# Shaping an antibody Fv against a DUF4160 domain

The surface our antibody covers is a patchwork of helix, loops and strand, where charged side chains lie beside aromatic and aliphatic ones. It belongs to a DUF4160 domain-containing protein from Gammaproteobacteria.

The target sequence: MPEICRFYGIIIRMYLIDNEHPPRHVHIKYGDYEAIMELMNLNIIDGCLPKKCRQLVREWAEAHQEELIEMRDSQTPQNCPFGVSYEISRF

The starting Fv, with its heavy chain (HC) and light chain (LC): VH: QVQLVQSGAEVKKPGASVKVSCKASGYTSTNYYIHWVRQAPGQGLEWMGETPLEKPGETYNEKFKGKATMTRDTSTSTAYMELSSLRSEDTAVYYCTISDDSNYEFTYWGQGTLVTVSS VL: DIVMTQTPLSLSVTPGQPASISCRSSQSLVSIYGNTYLEWYLQKPGQSPKLLIYKLSNRFSGVPDRFSGSGSGTGFTLKISRVEAEDVGVYYCFQTFSISLTFGGGTKLEIK

The two are predicted to dock like this:
């Protein structure tokens, strides 16, 4: 399960394995919270996050939306031994 | 269209507790948060905390930890806030409001519930 | 907690005249991607609060364009270009930058 980004203790993964369901999405973890965000409209479609975490993830996803969609569309589950990592400046 | 309907006004004595309800309807997503906001008579707004409507996951303003307990009944789409050990300074209108994962926060508000604490 | 300080506490405005309300935060509300997590609410007499402005300067749907928000990382202004009678109420700034959300103390707008 490739981790593609991490900031403020928020962990974002993209499952590039063939068993992922539409729509195109990322998985988000913050402490004991877990959520799924779809990439077309950046809506949370499953799970929950503290409001602050949801806002920060949306901000990150808006900044990288095209890259995230391309990463999902350009990879096959068998051909991606690890995901692309986005470096985000620490605060 | 989203609607939030709160339970009716309450009059309580010091030391009692009260449970205010907030029933949500007309929403199309399960990603909503219910927030509680209080307003003492003649005073400003004060955020008390939030809970996901469909799951546990409460976040409290530190000021209200131990005073407020937020819960839910997912089968009726109802959020609850219980205030314990009531004191006269807990007299206020208590609003529920809802947020989602869009760019704006409190778009729909309940009508408010007046809780009066008097001896 | 982020402290939000509003000035003035109240103002009286002749209909048709402009109004300006200030808000300051105790720390920056700007994220690393440049979003400013500042909102404005209006509570009309006897009503629940209503959202006017989100993310510093974006008007919520149905809010007249005579309302505008602006500011920096810690100083914010709500302007009403021409005050109307229905604008009476208490205006609140609100930060959503931190996990613990805070309102300003409010600014009461009255009509002369």
């Amino acid at each position: 399960m490739p981790e593609i980004c991490r900031f403020y203790g928020i962990i974002i993964r993209m499952y590039l394995i063939d068993n992922e369901h539409p729509p195109r999405h990322v998985h988000i973890k913050y402490g004991d919270y877990e959520a799924i965000m779809e990439l077309m409209n950046l809506n949370i479609i499953d799970g929950c996050l503290p409001k602050k975490c949801r806002q920060l993830v949306r901000e990150w996803a808006e900044a990288h939306q095209e890259e995230l969609i391309e990463m999902r569309d350009s990879q096959t589950p068998q051909n991606c031994p690890f995901g692309v990592s986005y470096e985000i400046s620490r605060f | 269209q989203v609607q939030l309907v709160q339970s009716g006004a309450e009059v309580k004595k010091p030391g009692a507790s009260v449970k205010v309800s907030c029933k949500a309807s007309g929403y199309t997503s399960t990603n909503y948060y219910i927030h509680w906001v209080r307003q003492a008579p003649g005073q400003g707004l004060e955020w008390m905390g939030e809970t996901p409507l469909e799951k546990p996951g409460e976040t409290y303003n530190e000021k209200f930890k131990g005073k407020a307990t937020m819960t839910r009944d997912t089968s009726t789409s109802t959020a609850y806030m219980e205030l314990s050990s009531l004191r006269s300074e807990d007299t206020a209108v208590y609003y529920c409001t809802i947020s989602d994962d869009s760019n704006y926060e409190f778009t729909y508000w309940g009508q408010g519930t007046l809780v009066t604490v008097s001896s | 907690d982020i402290v939000m300080t509003q000035t003035p506490l109240s103002l009286s405005v002749t209909p048709g005249q402009p109004a300006s309300i200030s808000c300051r935060s105790s720390q920056s509300l700007v994220s690393i991607y440049g979003n400013t997590y500042l909102e404005w609410y209006l509570q009309k007499p006897g009503q629940s609060p209503k959202l006017l402005i989100y993310k510093l300067s974006n008007r919520f749907s149905g809010v007249p364009d005579r309302f505008s928000g602006s500011g920096s990382g810690t100083g914010f202004t709500l302007k009403i270009s021409r005050v109307e009678a229905e604008d009476v109420g208490v205006y609140y700034c609100f930060q959503t930058f931190s996990i613990s959300l805070t309102f300003g103390g409010g600014t009461k707008l009255e009509i002369k």

Numbering runs sequentially along each chain, not by an antibody scheme. All structures here are computed, and each substitution's effect is inferred from the modelled interface rather than measured. Each candidate is compared with the reference, our best design so far.

## 1. HC D101->V

We begin in CDR-H3. The starting design has no reliable docking, so we cannot say what this aspartate touches. With valine, predicted affinity falls. The candidate also fails to dock convincingly, leaving no contacts to explain why.

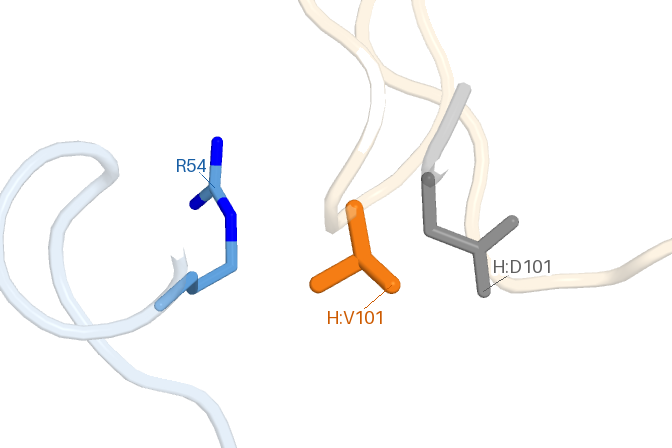
HC D101->V near target R54, with the old binder laid onto the new pose, the old side chain gray, the new one orange and the target blue. The close-ups each come from a single predicted structure, whose polar contacts are dashed; a bond that most other predictions lack is treated as absent in the text.

## 2. LC I32->M

This CDR-L1 isoleucine likewise has no assignable partners. Methionine is predicted to be neutral. It lies against target F7 and Y8, reasonable company for a flexible hydrophobic side chain, but we keep the reference.

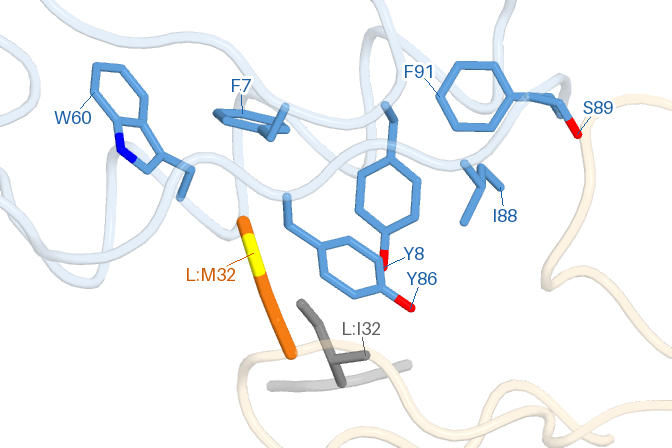
LC I32->M with target residues including F7, Y8, W60 and Y86.

## 3. LC L56->V

Next we shorten a CDR-L2 leucine, still without a dependable starting pose. The calculation favors the substitution, and this candidate becomes the reference. The Fv now has a pose we can read, yet valine makes no consistent contact with the target. Any benefit is presumably indirect, perhaps through the seating of neighboring loops.

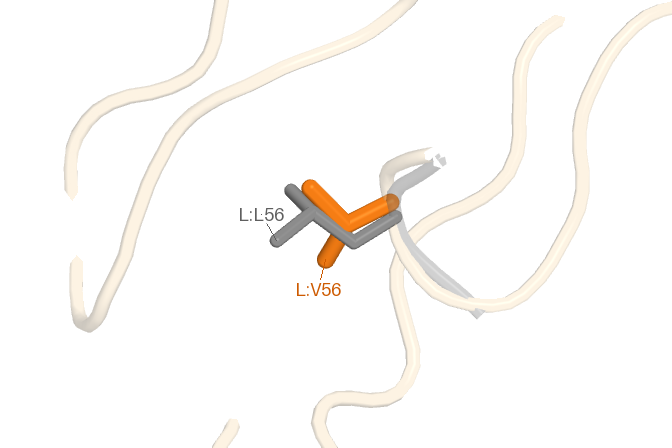
LC L56->V, with the old binder laid onto the new pose and no target residue close enough to draw.

## 4. LC F97->P

In CDR-L3, F97 rests against target Y8. The predicted effect of proline is strongly negative. Reliable docking disappears. Proline removes the aromatic ring, but it also restricts the backbone and lacks an amide hydrogen, which may distort the loop.

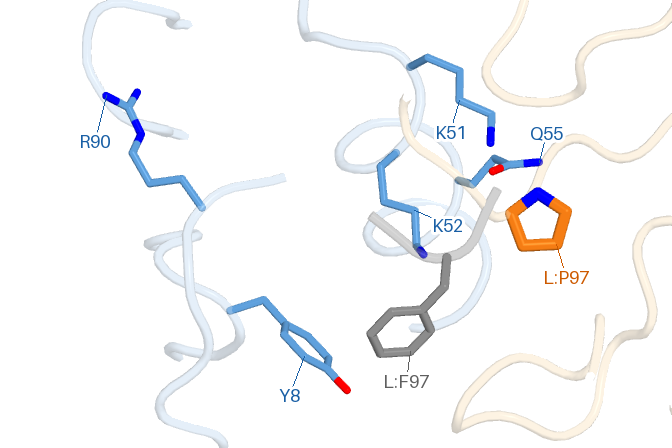
LC F97->P with target Y8, K51, K52, Q55 and R90.

## 5. LC F97->L

Now leucine replaces the same ring on target Y8. Predicted affinity holds about level. Leucine only grazes target K52 and F91; HC Y33 gains packing on target P50, while CDR-H3 loses contacts with target K51 and R54. The ring appears dispensable, suggesting that proline's problem lies in the backbone.

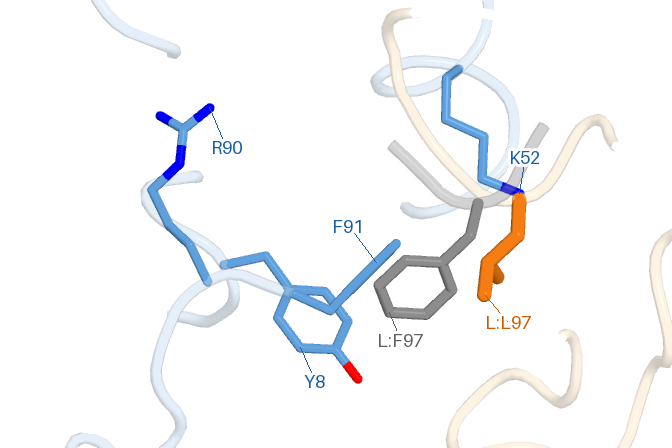
LC F97->L with target Y8, K52, R90 and F91.

## 6. LC T96->V

T96, also in CDR-L3, hydrogen bonds through its backbone to target K52. Valine, similar in shape but lacking the hydroxyl, is predicted to be harmless. The pose shifts: the backbone bond moves to target K51, and HC Y33 trades target K51 for R54. These exchanges may roughly cancel.

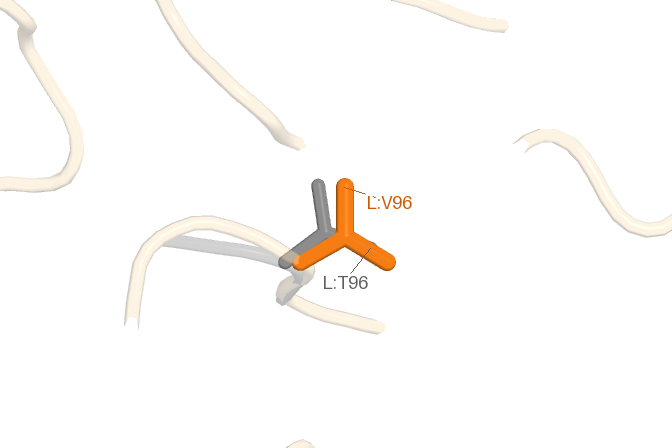
LC T96->V, with the old binder laid onto the new pose and no target residue within drawing range.

## 7. LC I32->P

In the current reference, I32 nestles among target F7, Y8 and Y86. The calculation neither favors nor disfavors proline. Both it and LC Y33 now lean on target F82, while CDR-L3 loses some packing. Taken with methionine, this suggests a position that tolerates different nonpolar shapes.

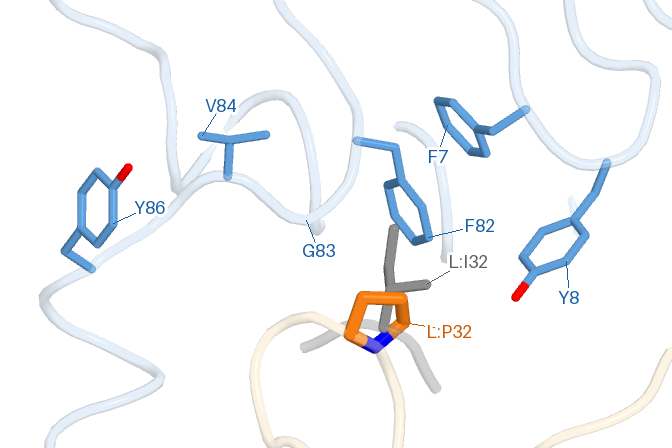
LC I32->P with target residues including F7, Y8, F82 and Y86.

## 8. LC Q27->E

This CDR-L1 glutamine just brushes target R90. Adding a negative charge is predicted to be neutral. Glutamate finds no lasting partner, and elsewhere the binder gains packing on target F82 but loses CDR-H3 contacts. A nearby arginine does not guarantee a salt bridge, perhaps especially at the rim.

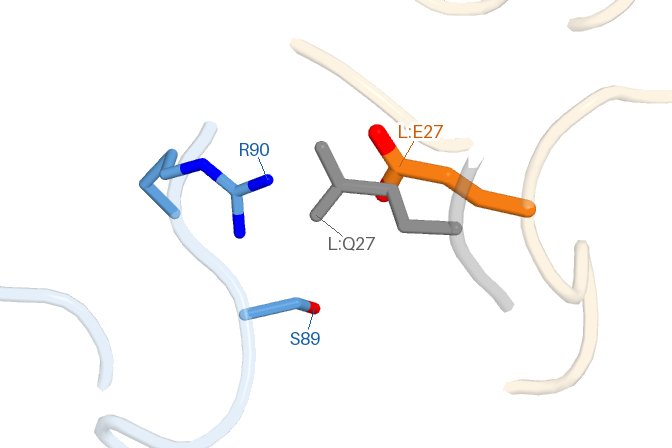
LC Q27->E with target S89 and R90.

## 9. HC E50->Q

E50 in CDR-H2 lies along target K51 and hydrogen bonds to its backbone. Glutamine is predicted to be deleterious. No trustworthy pose remains. Since the shape hardly changes, the likely loss is the carboxylate, which suits this basic stretch of the target.

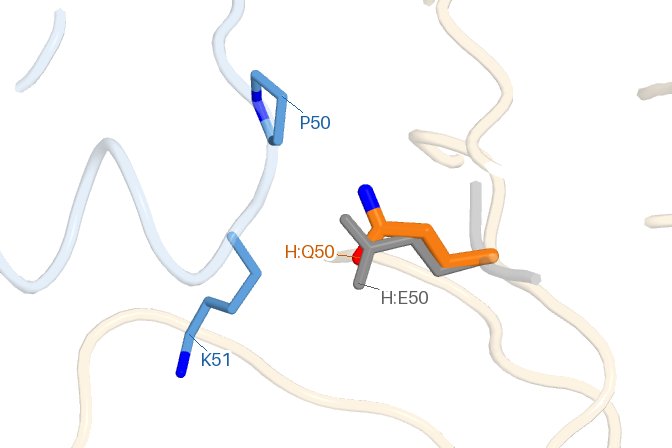
HC E50->Q with target P50 and K51.

## 10. LC Y37->H

Y37 in CDR-L1 packs against target Q55 and hydrogen bonds to target E59. Histidine leaves predicted affinity essentially unchanged. It bonds to target K52 instead, and HC N31 picks up target R54, possibly making up for what is lost.

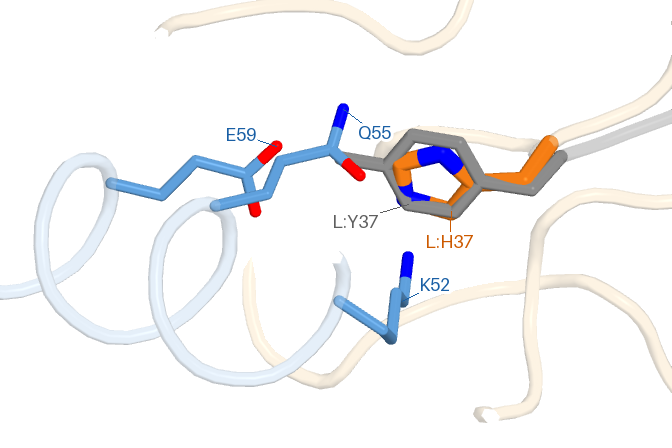
LC Y37->H with target K52, Q55 and E59.

## 11. HC D101->T

D101 now packs against target R54 and forms a salt bridge with it. The predicted effect of threonine is negative. Docking becomes uncertain again, plausibly because a hydroxyl cannot replace the charge that pairs with the arginine.

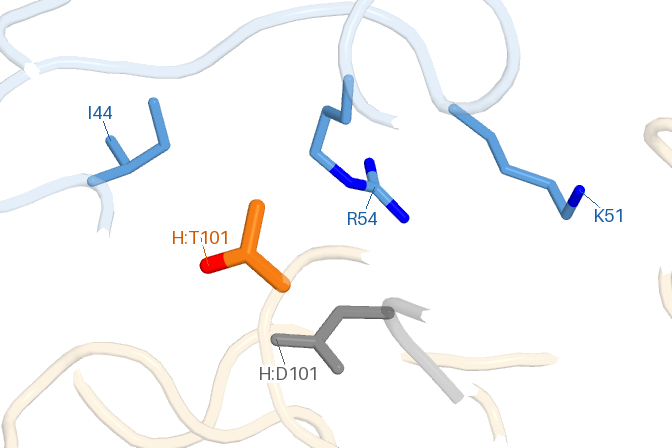
HC D101->T with target I44, K51 and R54.

## 12. LC Y33->F

This CDR-L1 tyrosine lies across target E59, W60, A63 and H64, hydrogen bonding to the histidine. With phenylalanine, predicted affinity rises sharply, and we have a new reference. The ring keeps target E59 and W60 but exchanges A63 and H64 for F7 and L56. LC I32 also gains a backbone hydrogen bond to target Y8. Without its hydroxyl, the ring can probably settle into a more hydrophobic spot, worth more than the bond it gives up.

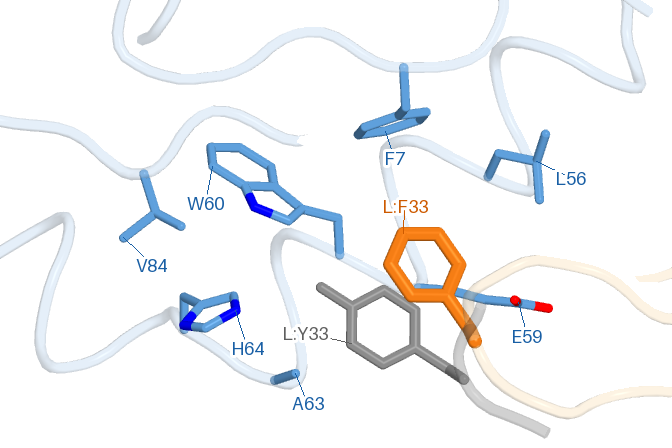
LC Y33->F with target residues including F7, L56, E59, W60 and H64.

## 13. HC D101->N

D101 still packs on target R54 and pairs with its charge. Asparagine, nearly the same shape, is strongly disfavored by the calculation. It makes only glancing contact with target N43 and R58. HC E50 picks up a salt bridge to target R54, but CDR-H3 loses backbone bonds to target K51 and Q55. The loop seems to need its negative charge in this reference.

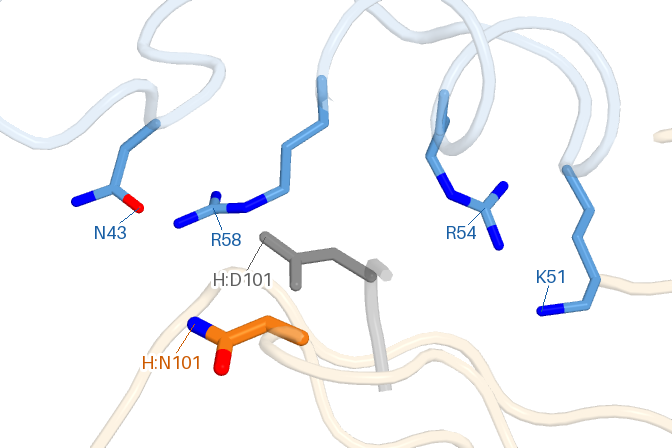
HC D101->N with target N43, K51, R54 and R58.

## 14. LC I99->Y

I99 in CDR-L3 sits among target Y30, P50, C53 and F91. Tyrosine is predicted to be very harmful. It retains those neighbors and adds target K52, while LC F97 loses target Y8. The contacts alone hardly explain so large a drop; the bulkier ring may crowd the site and displace the loop.

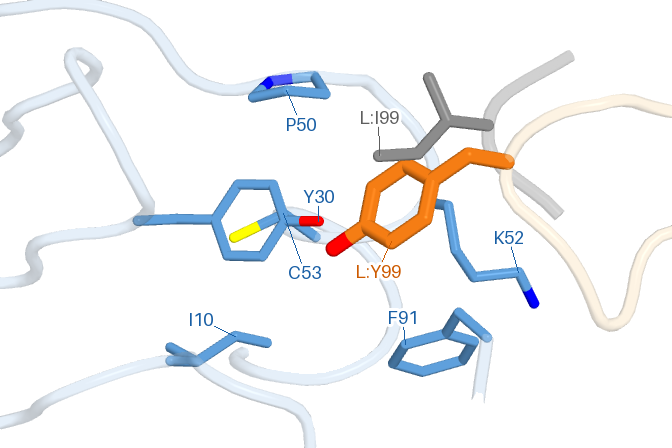
LC I99->Y with target residues including Y30, P50, K52, C53 and F91.

## 15. HC S99->D

S99 in CDR-H3 scarcely reaches target K51. Aspartate is predicted to be beneficial, and we carry it forward. It forms salt bridges with both target K51 and R54, which probably drive the gain. Around it, HC H35 packs on target K51 and HC N31 bonds to the backbone of target I44, while HC D101 stops packing on target R54.

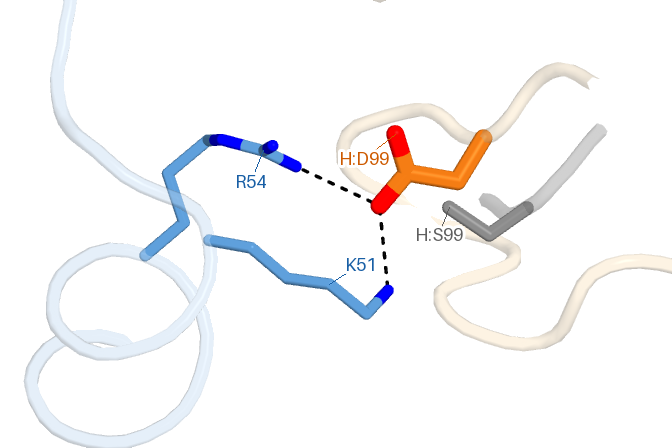
HC S99->D with target K51 and R54.

## 16. HC D101->V

In this reference, D101 hydrogen bonds to the backbone of target I44 and, through its own backbone, to target R58. This time valine is predicted to be neutral, and the reference stands. It only skims target I44, R54 and R58. With HC D99 pairing with target R54, the charge at HC position 101 has probably become dispensable. A substitution's effect depends on its surroundings.

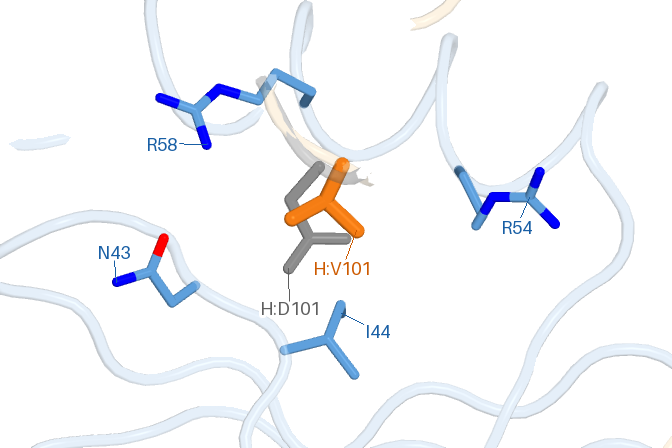
HC D101->V with target N43, I44, R54 and R58.

## What this target wants

The best design is candidate 15, combining LC L56->V, LC Y33->F and HC S99->D. Its modelled interface is confident, and its predicted affinity is far above that of the start.

Its sequence: VH: QVQLVQSGAEVKKPGASVKVSCKASGYTSTNYYIHWVRQAPGQGLEWMGETPLEKPGETYNEKFKGKATMTRDTSTSTAYMELSSLRSEDTAVYYCTIDDDSNYEFTYWGQGTLVTVSS VL: DIVMTQTPLSLSVTPGQPASISCRSSQSLVSIFGNTYLEWYLQKPGQSPKLLIYKVSNRFSGVPDRFSGSGSGTGFTLKISRVEAEDVGVYYCFQTFSISLTFGGGTKLEIK

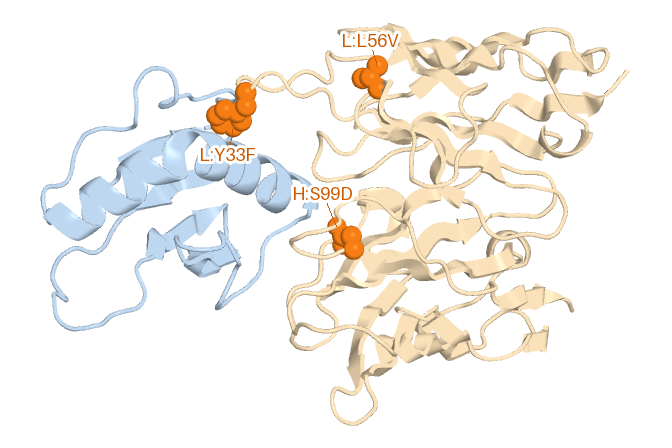
The final complex, with the target pale blue, the binder pale orange and the side chains that differ from the start as orange spheres.

The predictions favor acidic side chains facing target K51 and R54, supplied here by HC D99 and E50. They favor a hydroxyl-free aromatic ring at LC 33 against target F7, L56, E59 and W60, and the compact isoleucine at LC 99 against target Y30 and P50. Valine is preferred to leucine at LC 56, for reasons the contacts leave open.

In the final model, HC Y33 and Y104 add packing around target R54, while LC N35, Y37 and K55 give target E59 polar partners. LC positions 27, 32, 37 and 96 tolerate the substitutions tried, though without predicted gain.

The calculations argue against proline at LC 97, tyrosine at LC 99 and neutralizing HC E50. They also disfavor removing the charge of HC D101, unless another CDR-H3 acid already pairs with target R54.